Client: A lone tryptophan sits among the strands at this site on small nuclear ribonucleoprotein Sm D2, and I have a 92-residue minibinder to compare with its variants.

The target sequence: MSLLNKPKSEMTPEELQKREKEEFNMGPLSVLTQSVKNNTQVLINCRNNKKLLGRVKAFDRHCNMVLENVKEMWTEVPKSGKGKKKSKPVNKDRYISKMFLRGDSVIVVLRNPLIAGK

The starting binder: PSQKEVERSVNKILDILEKGPAKAGVAVLFLIITIFQKHKLSKKMREKALSKVKKFLESNRFKNLPKELREEFLEHFETWMEFIEDQDEADQ

Modelled complex:
């Protein structure tokens, strides 16, 4: 059913066109629309290795968006006092009440209502 | 939060990995790591979680993810294994 599981090099022009439609219907725009309509949180993986958990107030066709009540999360490797062992990575977070996110920073947008109540 | 509430949260997050979209996998594992960083889970919960994540790693759902997501997931998996090993050692 989904052409998203097939390498592009094996696709006909018609299959490539259909794959684009599947990505639009199953892609970030549909998730963003539902977040605005249903007041639900989305989880966004960004190119700067940040993860954002927040509610979408507004967005455009390029995935530029205004987010509210955002938990920004990331991984840090603490600097240690030198030694042969690496320090274990740790996950950090901070709260951002409102932010603008450029669409070109977005890798993937996921809806996750099961986590929203945290 | 109580130990029961923490482990219930882990179960809900693992269900997303099992039943939800494969693209959620990176975020799911990131959240699991965050919980393991703050709480020691029971041995049974650690084993259950590891079993489910390894099953996902072996699945076609994971193998069909974009390379960037697969690589990020594997990096997080390595980090998570360090937390599991630390908690296994603490049981001694």
């Amino acid at each position: 059913m989904s052409l998203l599981n097939k390498p592009k090099s094996e696709m006909t022009p018609e299959e490539l066109q259909k794959r684009e439609k599947e990505e639009f219907n199953m892609g970030p725009l549909s998730v963003l629309t539902q977040s605005v309509k249903n007041n639900t949180q989305v989880l966004i993986n960004c190119r700067n290795n940040k993860k954002l958990l927040g509610r979408v107030k507004a967005f455009d066709r390029h995935c530029n968006m205004v987010l509210e009540n955002v938990k920004e999360m990331w991984t840090e490797v603490p600097k240690s006092g030198k030694g042969k062992k690496k320090s274990k990575p740790v996950n950090k977070d901070r709260y951002i009440s409102k932010m603008f996110l450029r669409g070109d920073s977005v890798i993937v947008v996921l809806r996750n209502p099961l986590i929203a109540g945290k | 939060p109580s130990q029961k509430e923490v482990e219930r949260s882990v179960n809900k997050i693992l269900d997303i990995l099992e039943k939800g979209p494969a693209k959620a996998g990176v975020a799911v594992l990131f959240l699991i790591i965050t919980i393991f960083q703050k709480h020691k889970l029971s041995k049974k919960m650690r084993e259950k979680a590891l079993s489910k994540v390894k099953k996902f790693l072996e699945s076609n759902r994971f193998k069909n993810l974009p390379k960037e997501l697969r690589e990020e997931f594997l990096e997080h998996f390595e980090t998570w294994m360090e937390f599991i090993e630390d908690q296994d050692e603490a049981d001694q």

How do they meet?

Consultant: All structures and outcomes here are computed, not measured. On the binder's second helix, Phe30 lies against that tryptophan, Trp74, and the target's Lys51, Met73 and Asn91, while Thr34 and Gln37 hydrogen-bond to Asn91. The fifth helix forms salt bridges with target Lys51 and Lys88. Each candidate is compared with its parent, the best design so far.

Client: Might the binder substitution Val26Asp be expected to weaken binding?

Consultant: No, binding should be similar. Valine, on the second helix, only grazes target Asn45 and Lys51. Aspartate forms a salt bridge with Lys51, but binder Glu72 loses its own, so one pairing may simply replace the other. The parent stays.

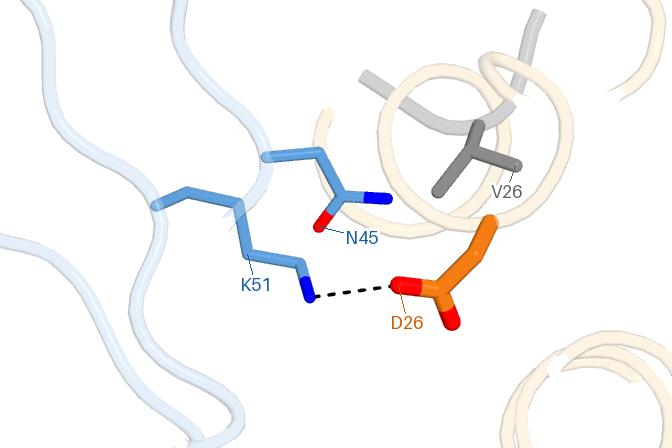
Val26Asp beside target Asn45 and Lys51, with the old side chain gray, the new one orange and target residues blue. Dashes in these pictures mark polar contacts in a single prediction; only those that persist from model to model count as bonds in the text.

Client: What is the expected affinity change for Phe30Leu?

Consultant: A decrease. The phenylalanine ring spans target Lys51, Met73, Trp74 and Asn91, a surface that the smaller leucine probably cannot cover. This candidate cannot be placed reliably on the target, so its contacts are unknown.

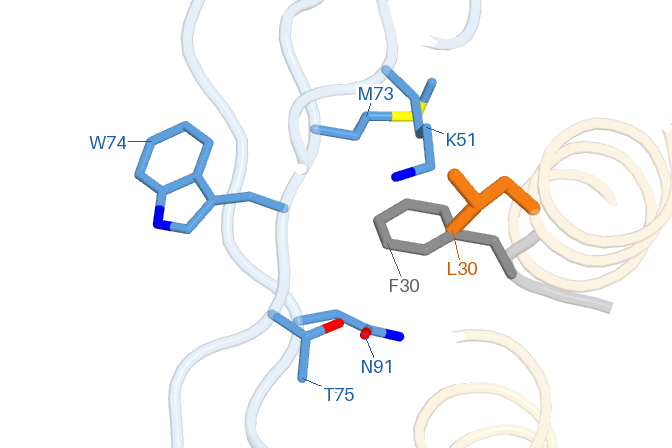
Phe30Leu with target Lys51, Met73, Trp74, Thr75 and Asn91.

Client: Is Ile33Leu/His76Trp a tighter or looser binder than the parent?

Consultant: Looser, by prediction. In the parent, Ile33 brushes target Asn91, and His76, on the fifth helix, brushes target Lys51 and Thr75. No dependable arrangement emerges for the candidate. Tryptophan may be too bulky, but either substitution could be responsible.

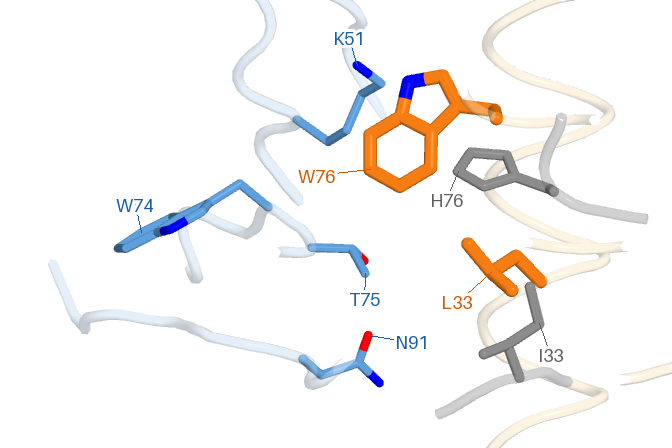
Ile33Leu/His76Trp with target Lys51, Trp74, Thr75 and Asn91.

Client: Might Lys23His bind more poorly?

Consultant: No, predicted binding is about the same. Both side chains merely skim target Val108 from the second helix. Binder Ile13 picks up a contact with target Leu114, without evident benefit, and lysine stays.

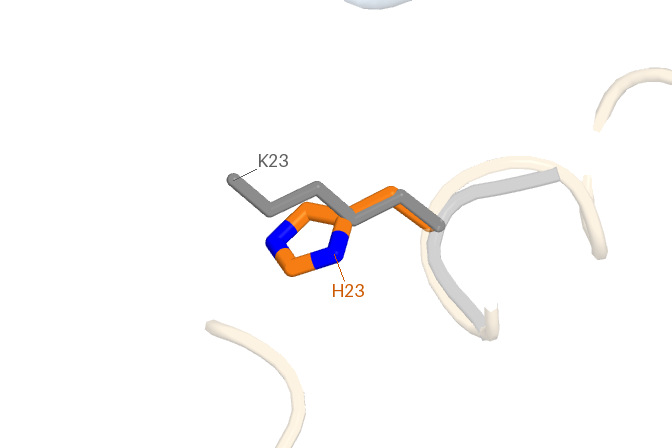
Lys23His, with the old binder overlaid on the new pose and no target residue near enough to draw.

Client: What should Val26Met do to affinity?

Consultant: A decrease is expected. Valine sits at the edge of target Asn45 and Lys51, and the longer methionine may crowd them, although its bound position is too uncertain to confirm this.

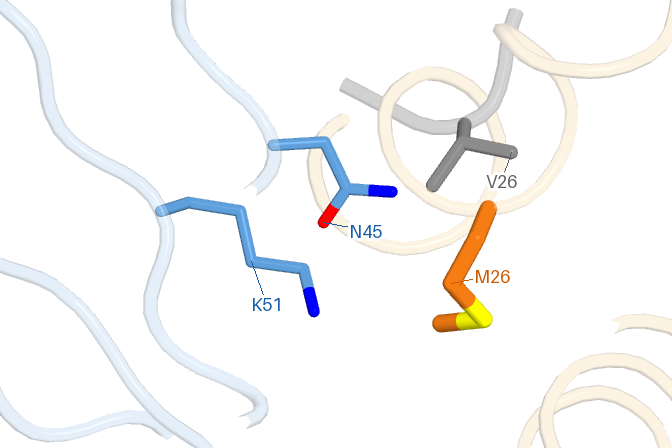
Val26Met beside target Asn45 and Lys51.

Client: Is Gln37His tighter or looser?

Consultant: It is modelled as looser. Glutamine reaches from the second helix to hydrogen-bond with the backbone of target Asn91. The candidate has no trustworthy placement, but a rigid ring plausibly cannot reproduce the flexible amide's geometry.

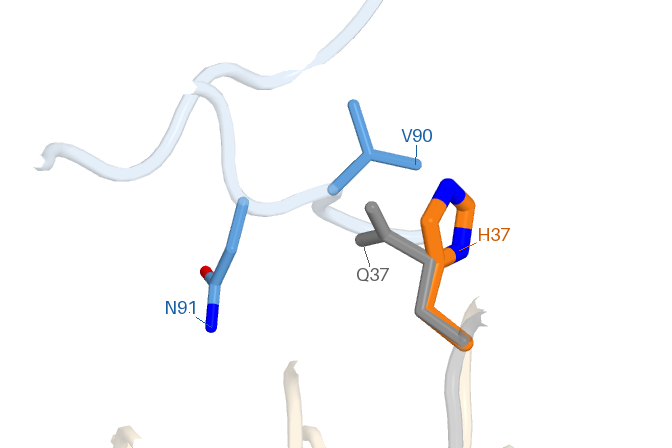
Gln37His, overlaid on the earlier design's pose, with target Val90 and Asn91.

Client: Would Gln37Asn weaken binding?

Consultant: Yes, poorer binding is expected, again without a reliable bound structure. Asparagine keeps the amide but is a carbon shorter, which suggests that reach matters for the bond to target Asn91.

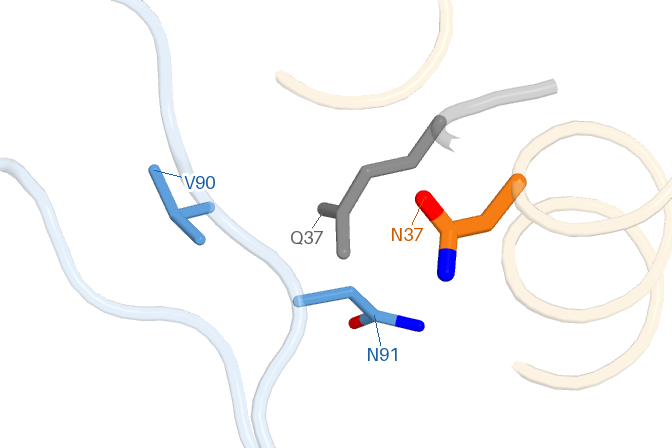
Gln37Asn with target Val90 and Asn91.

Client: What affinity change is expected for Lys12Ala?

Consultant: An increase. Lysine, on the first helix, has no lasting target contact, whereas alanine lightly touches target Pro113, and binder Pro21 settles against target Leu110. Removing a long, charged side chain may ease the approach to this nonpolar stretch. This candidate becomes the parent.

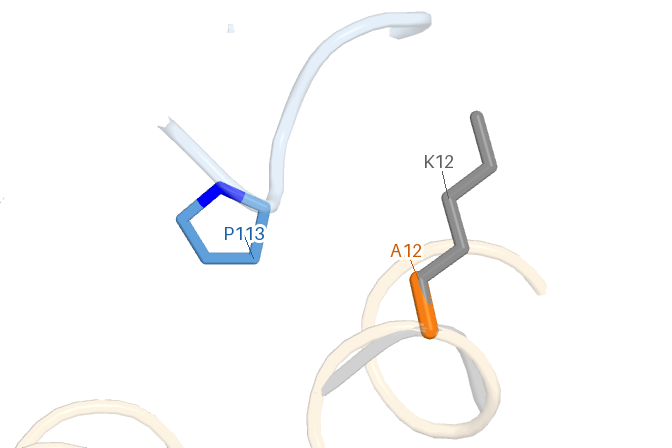
Lys12Ala near target Pro113, with the old binder overlaid on the new pose.

Client: Against that parent, is Ile16Glu tighter or looser?

Consultant: Much looser, in the prediction. Ile16, a helical turn further along, rests on target Pro113. Glutamate would put a charge against that nonpolar ring, a likely penalty, though the candidate yields no clear binding arrangement.

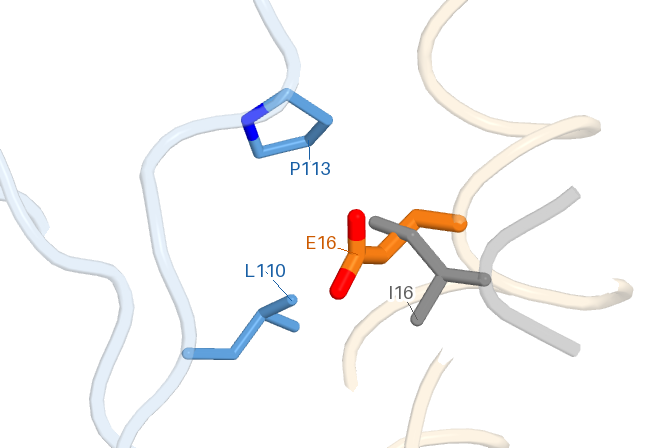
Ile16Glu with target Leu110 and Pro113.

Client: Might Ser9Ala/Leu69Val bind more poorly?

Consultant: Yes, that is the prediction. Position 9, on the first helix, loses its faint touch on target Leu114, and position 69, on the fifth, no longer reaches target Ile107. Binder Pro21 also leaves target Leu110. Shortening the leucine seems the likelier cause, but neither substitution appears alone.

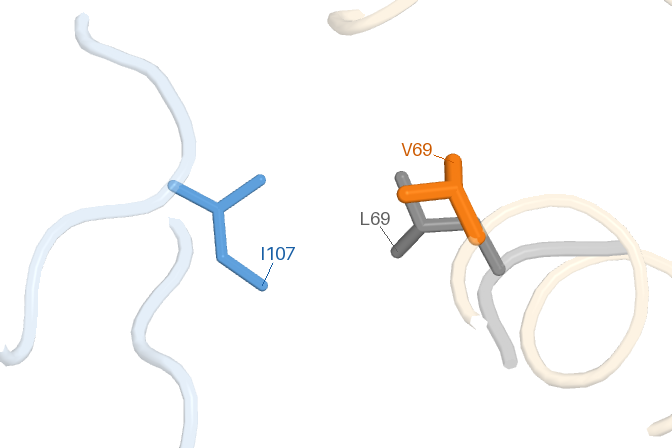
Leu69Val beside target Ile107.

Client: What is the expected change for Ile33Ser?

Consultant: A large increase in affinity. Isoleucine only brushes target Asn91, while serine hydrogen-bonds to it, so a small hydroxyl appears to suit this polar neighbor better than a branched hydrocarbon. Binder His76 also gains a hydrogen bond and packing with target Lys51, and binder Glu82 shifts from target Lys88 to Pro89. Binder Pro21 loses target Leu110, and the backbone of binder Phe30 gives up its bond to Asn91. The serine is carried forward.

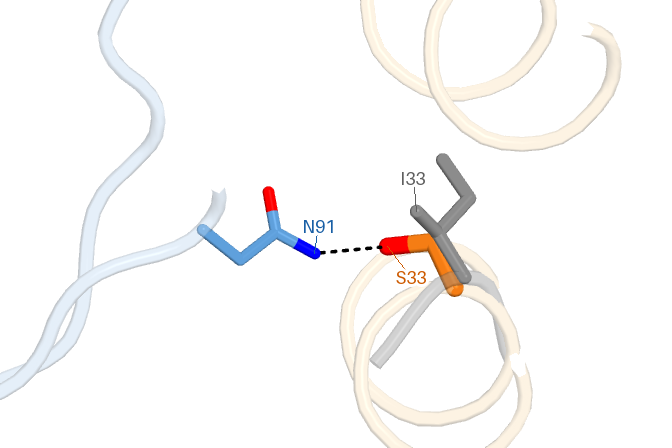
Ile33Ser beside target Asn91.

Client: Does Ser9Met/His76Tyr bind more tightly or more loosely?

Consultant: Far more loosely, as computed. Methionine lies against target Leu114, which serine only grazes. Tyrosine keeps histidine's interactions with target Lys51, adding packing on target Thr75 and a hydrogen bond to the backbone of target Asn49. Binder Ala27 does lose target Leu43, but the contacts do not explain so large a drop.

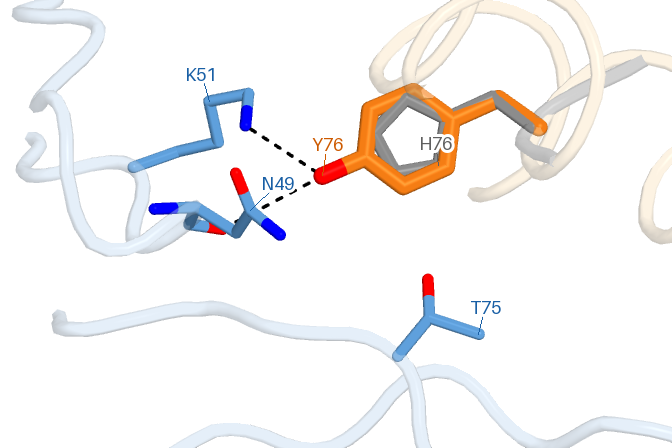
His76Tyr with target Asn49, Lys51 and Thr75, the old binder overlaid on the new pose.

Client: Might Glu72Gln/Glu82Ser weaken binding?

Consultant: No, it is predicted to bind better. Both sit on the fifth helix. Position 72 trades its salt bridge with target Lys51 for a hydrogen bond to target Asn45 and packing against Asn49, while position 82 largely withdraws from target Pro89. Binder Glu68 gains a salt bridge with target Arg47, and binder Glu75 a hydrogen bond to Asn49. Meanwhile, binder Thr34 goes from bonding with target Asn91 to resting on it, and binder His76 loses its packing on Lys51. The new polar network may outweigh these losses, but the credit belongs to the pair, and both enter the parent.

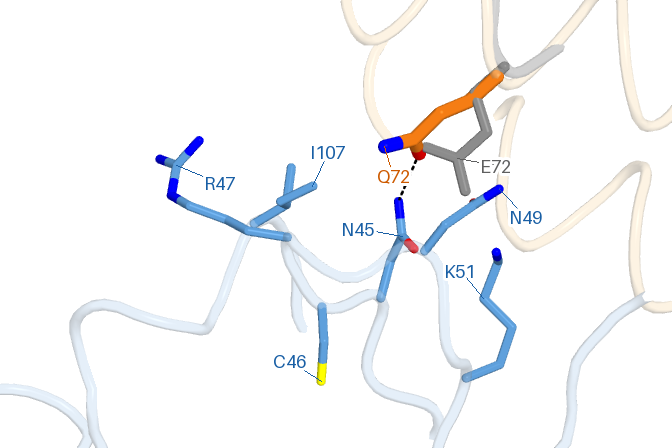
Glu72Gln with target Asn45, Cys46, Arg47, Asn49, Lys51 and Ile107.

Client: How is affinity expected to change with Val26Ala?

Consultant: It should rise. Like valine, alanine hardly touches target Asn45 and Lys51, but binder Ala27 and His76 now press against Lys51. The smaller side chain probably lets its neighbors close in, consistent with methionine's poor showing and aspartate's lack of benefit. This is the new parent.

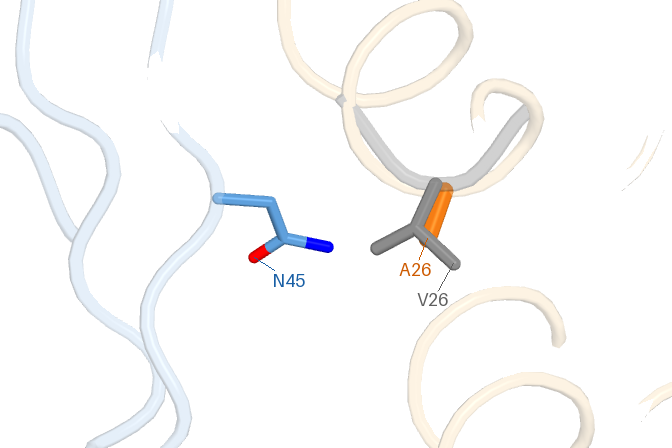
Val26Ala near target Asn45, with the old binder overlaid on the new pose.

Client: On this parent, is Phe30Leu tighter or looser?

Consultant: Much looser, by prediction. Leucine keeps target Lys51, Met73 and Asn91 but misses Trp74. Binder Thr34 and His76 lose packing, and binder Glu68 loses its salt bridge. New contacts from binder Pro21, Lys23 and Leu31 to target Leu110, Val108 and Met73, respectively, do not compensate. The broad aromatic ring seems to help seat the whole interface.

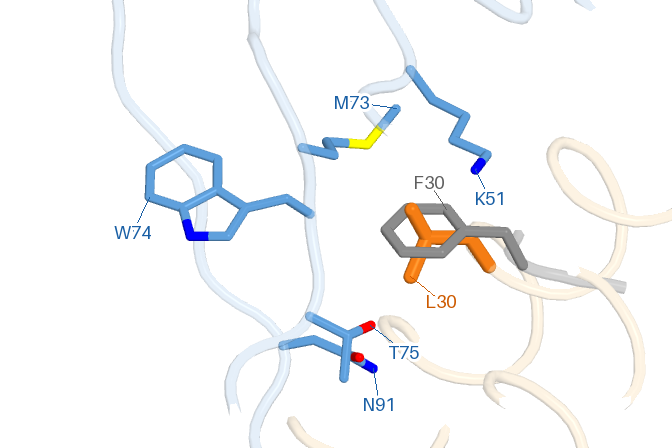
Phe30Leu with target Lys51, Met73, Trp74, Thr75 and Asn91.

Client: Would Leu31Met be expected to bind more poorly?

Consultant: No, about equally. From the second helix, leucine contacts target Leu43 and Pro113, while methionine contacts target Leu43, Met73 and Leu114. Binder Ala27 slips off target Lys51. It looks like an even exchange of hydrophobic contacts, and leucine stays.

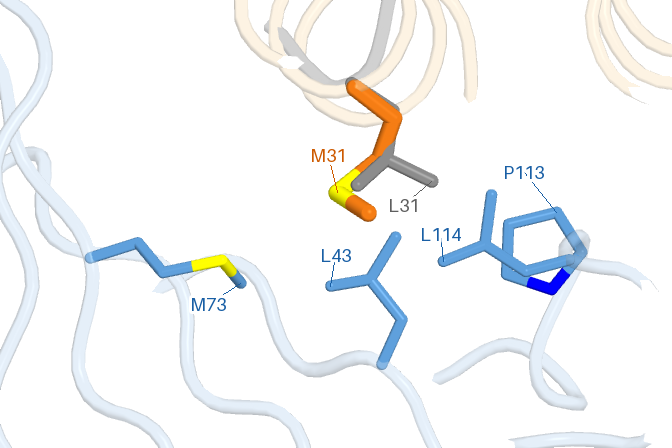
Leu31Met with target Leu43, Met73, Pro113 and Leu114.

Client: What affinity change is predicted for Asn60Ser?

Consultant: None to speak of. Neither side chain makes a persistent target contact from this spot on the fourth helix. Binder Lys23 gains packing against target Val108, but the parent is retained.

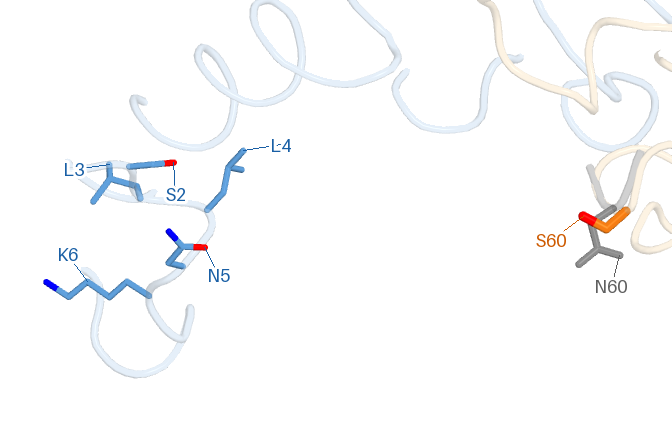
Asn60Ser with target Ser2, Leu3, Leu4, Asn5 and Lys6.

Client: Is Gln37Phe a tighter or looser binder?

Consultant: Far looser, as modelled. Phenylalanine lies against target Val90 and Asn91 but cannot make glutamine's hydrogen bond to the backbone. Binder Phe30 and Thr34 lose their packing on Asn91, although Thr34 regains a hydrogen bond there and binder Ser82 meets target Pro89. Together with histidine and asparagine, this suggests that the position needs both glutamine's length and its amide.

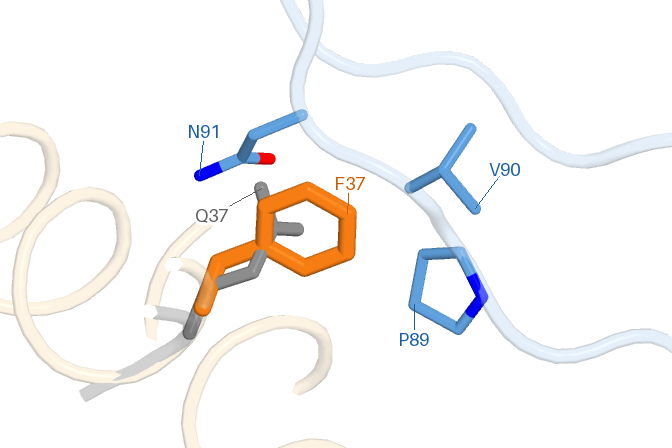
Gln37Phe with target Pro89, Val90 and Asn91.

Client: Might Ala26Gly bind more poorly?

Consultant: Yes, poorer binding is expected. Glycine keeps a faint touch on target Lys51 and loses the one on Asn45. So small a contact change explains little; glycine's tendency to destabilize helices may matter more. Alanine stays.

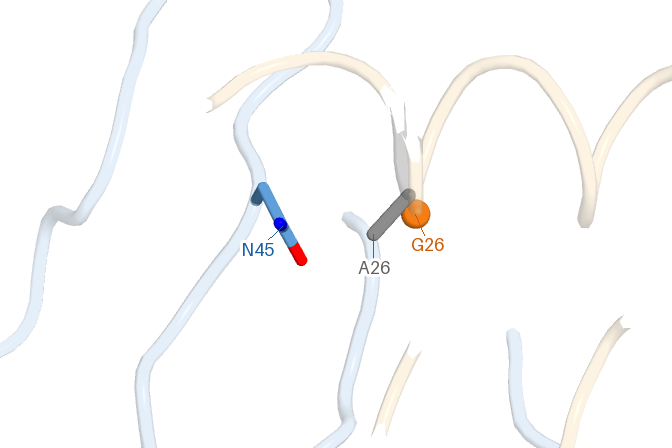
Ala26Gly near target Asn45.

Client: Which design comes out best overall?

Consultant: The one carrying Lys12Ala/Val26Ala/Ile33Ser/Glu72Gln/Glu82Ser. It is predicted to bind far better than the start, and its interface is modelled with confidence.

Its sequence: PSQKEVERSVNAILDILEKGPAKAGAAVLFLISTIFQKHKLSKKMREKALSKVKKFLESNRFKNLPKELREQFLEHFETWMSFIEDQDEADQ

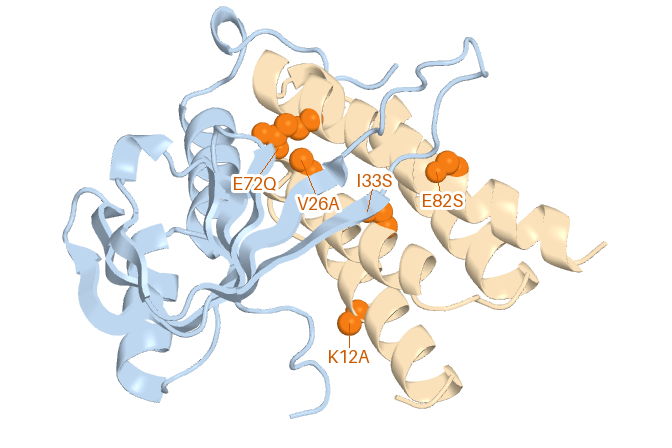
The whole final complex, with the target pale blue, the binder pale orange and side chains that differ from the start as orange spheres.

Client: So what does this target want from a binder?

Consultant: On the binder's second helix, the predictions favor phenylalanine at 30, spanning target Lys51, Met73, Trp74 and Asn91. They also favor polar partners for Asn91: a small serine at 33 and a full-length glutamine at 37. Alanine does best at 26, apparently leaving room while supporting the helix.

Toward the target's nonpolar Leu43 and Pro113, they favor hydrophobic side chains, with isoleucine at binder position 16, leucine or methionine at 31, and alanine over lysine at 12. On the fifth helix, the evidence comes from paired substitutions and is less specific. It supports Leu69 against target Ile107, His76 against target Lys51, and Gln72 bonding to target Asn45, accompanied by Ser82.

The predictions argue against leucine at 30, a negative charge at 16, methionine or glycine at 26, and shorter or ring-bearing replacements at 37. Added contacts alone are no reason to choose a larger side chain, since several of the predicted gains come from smaller ones.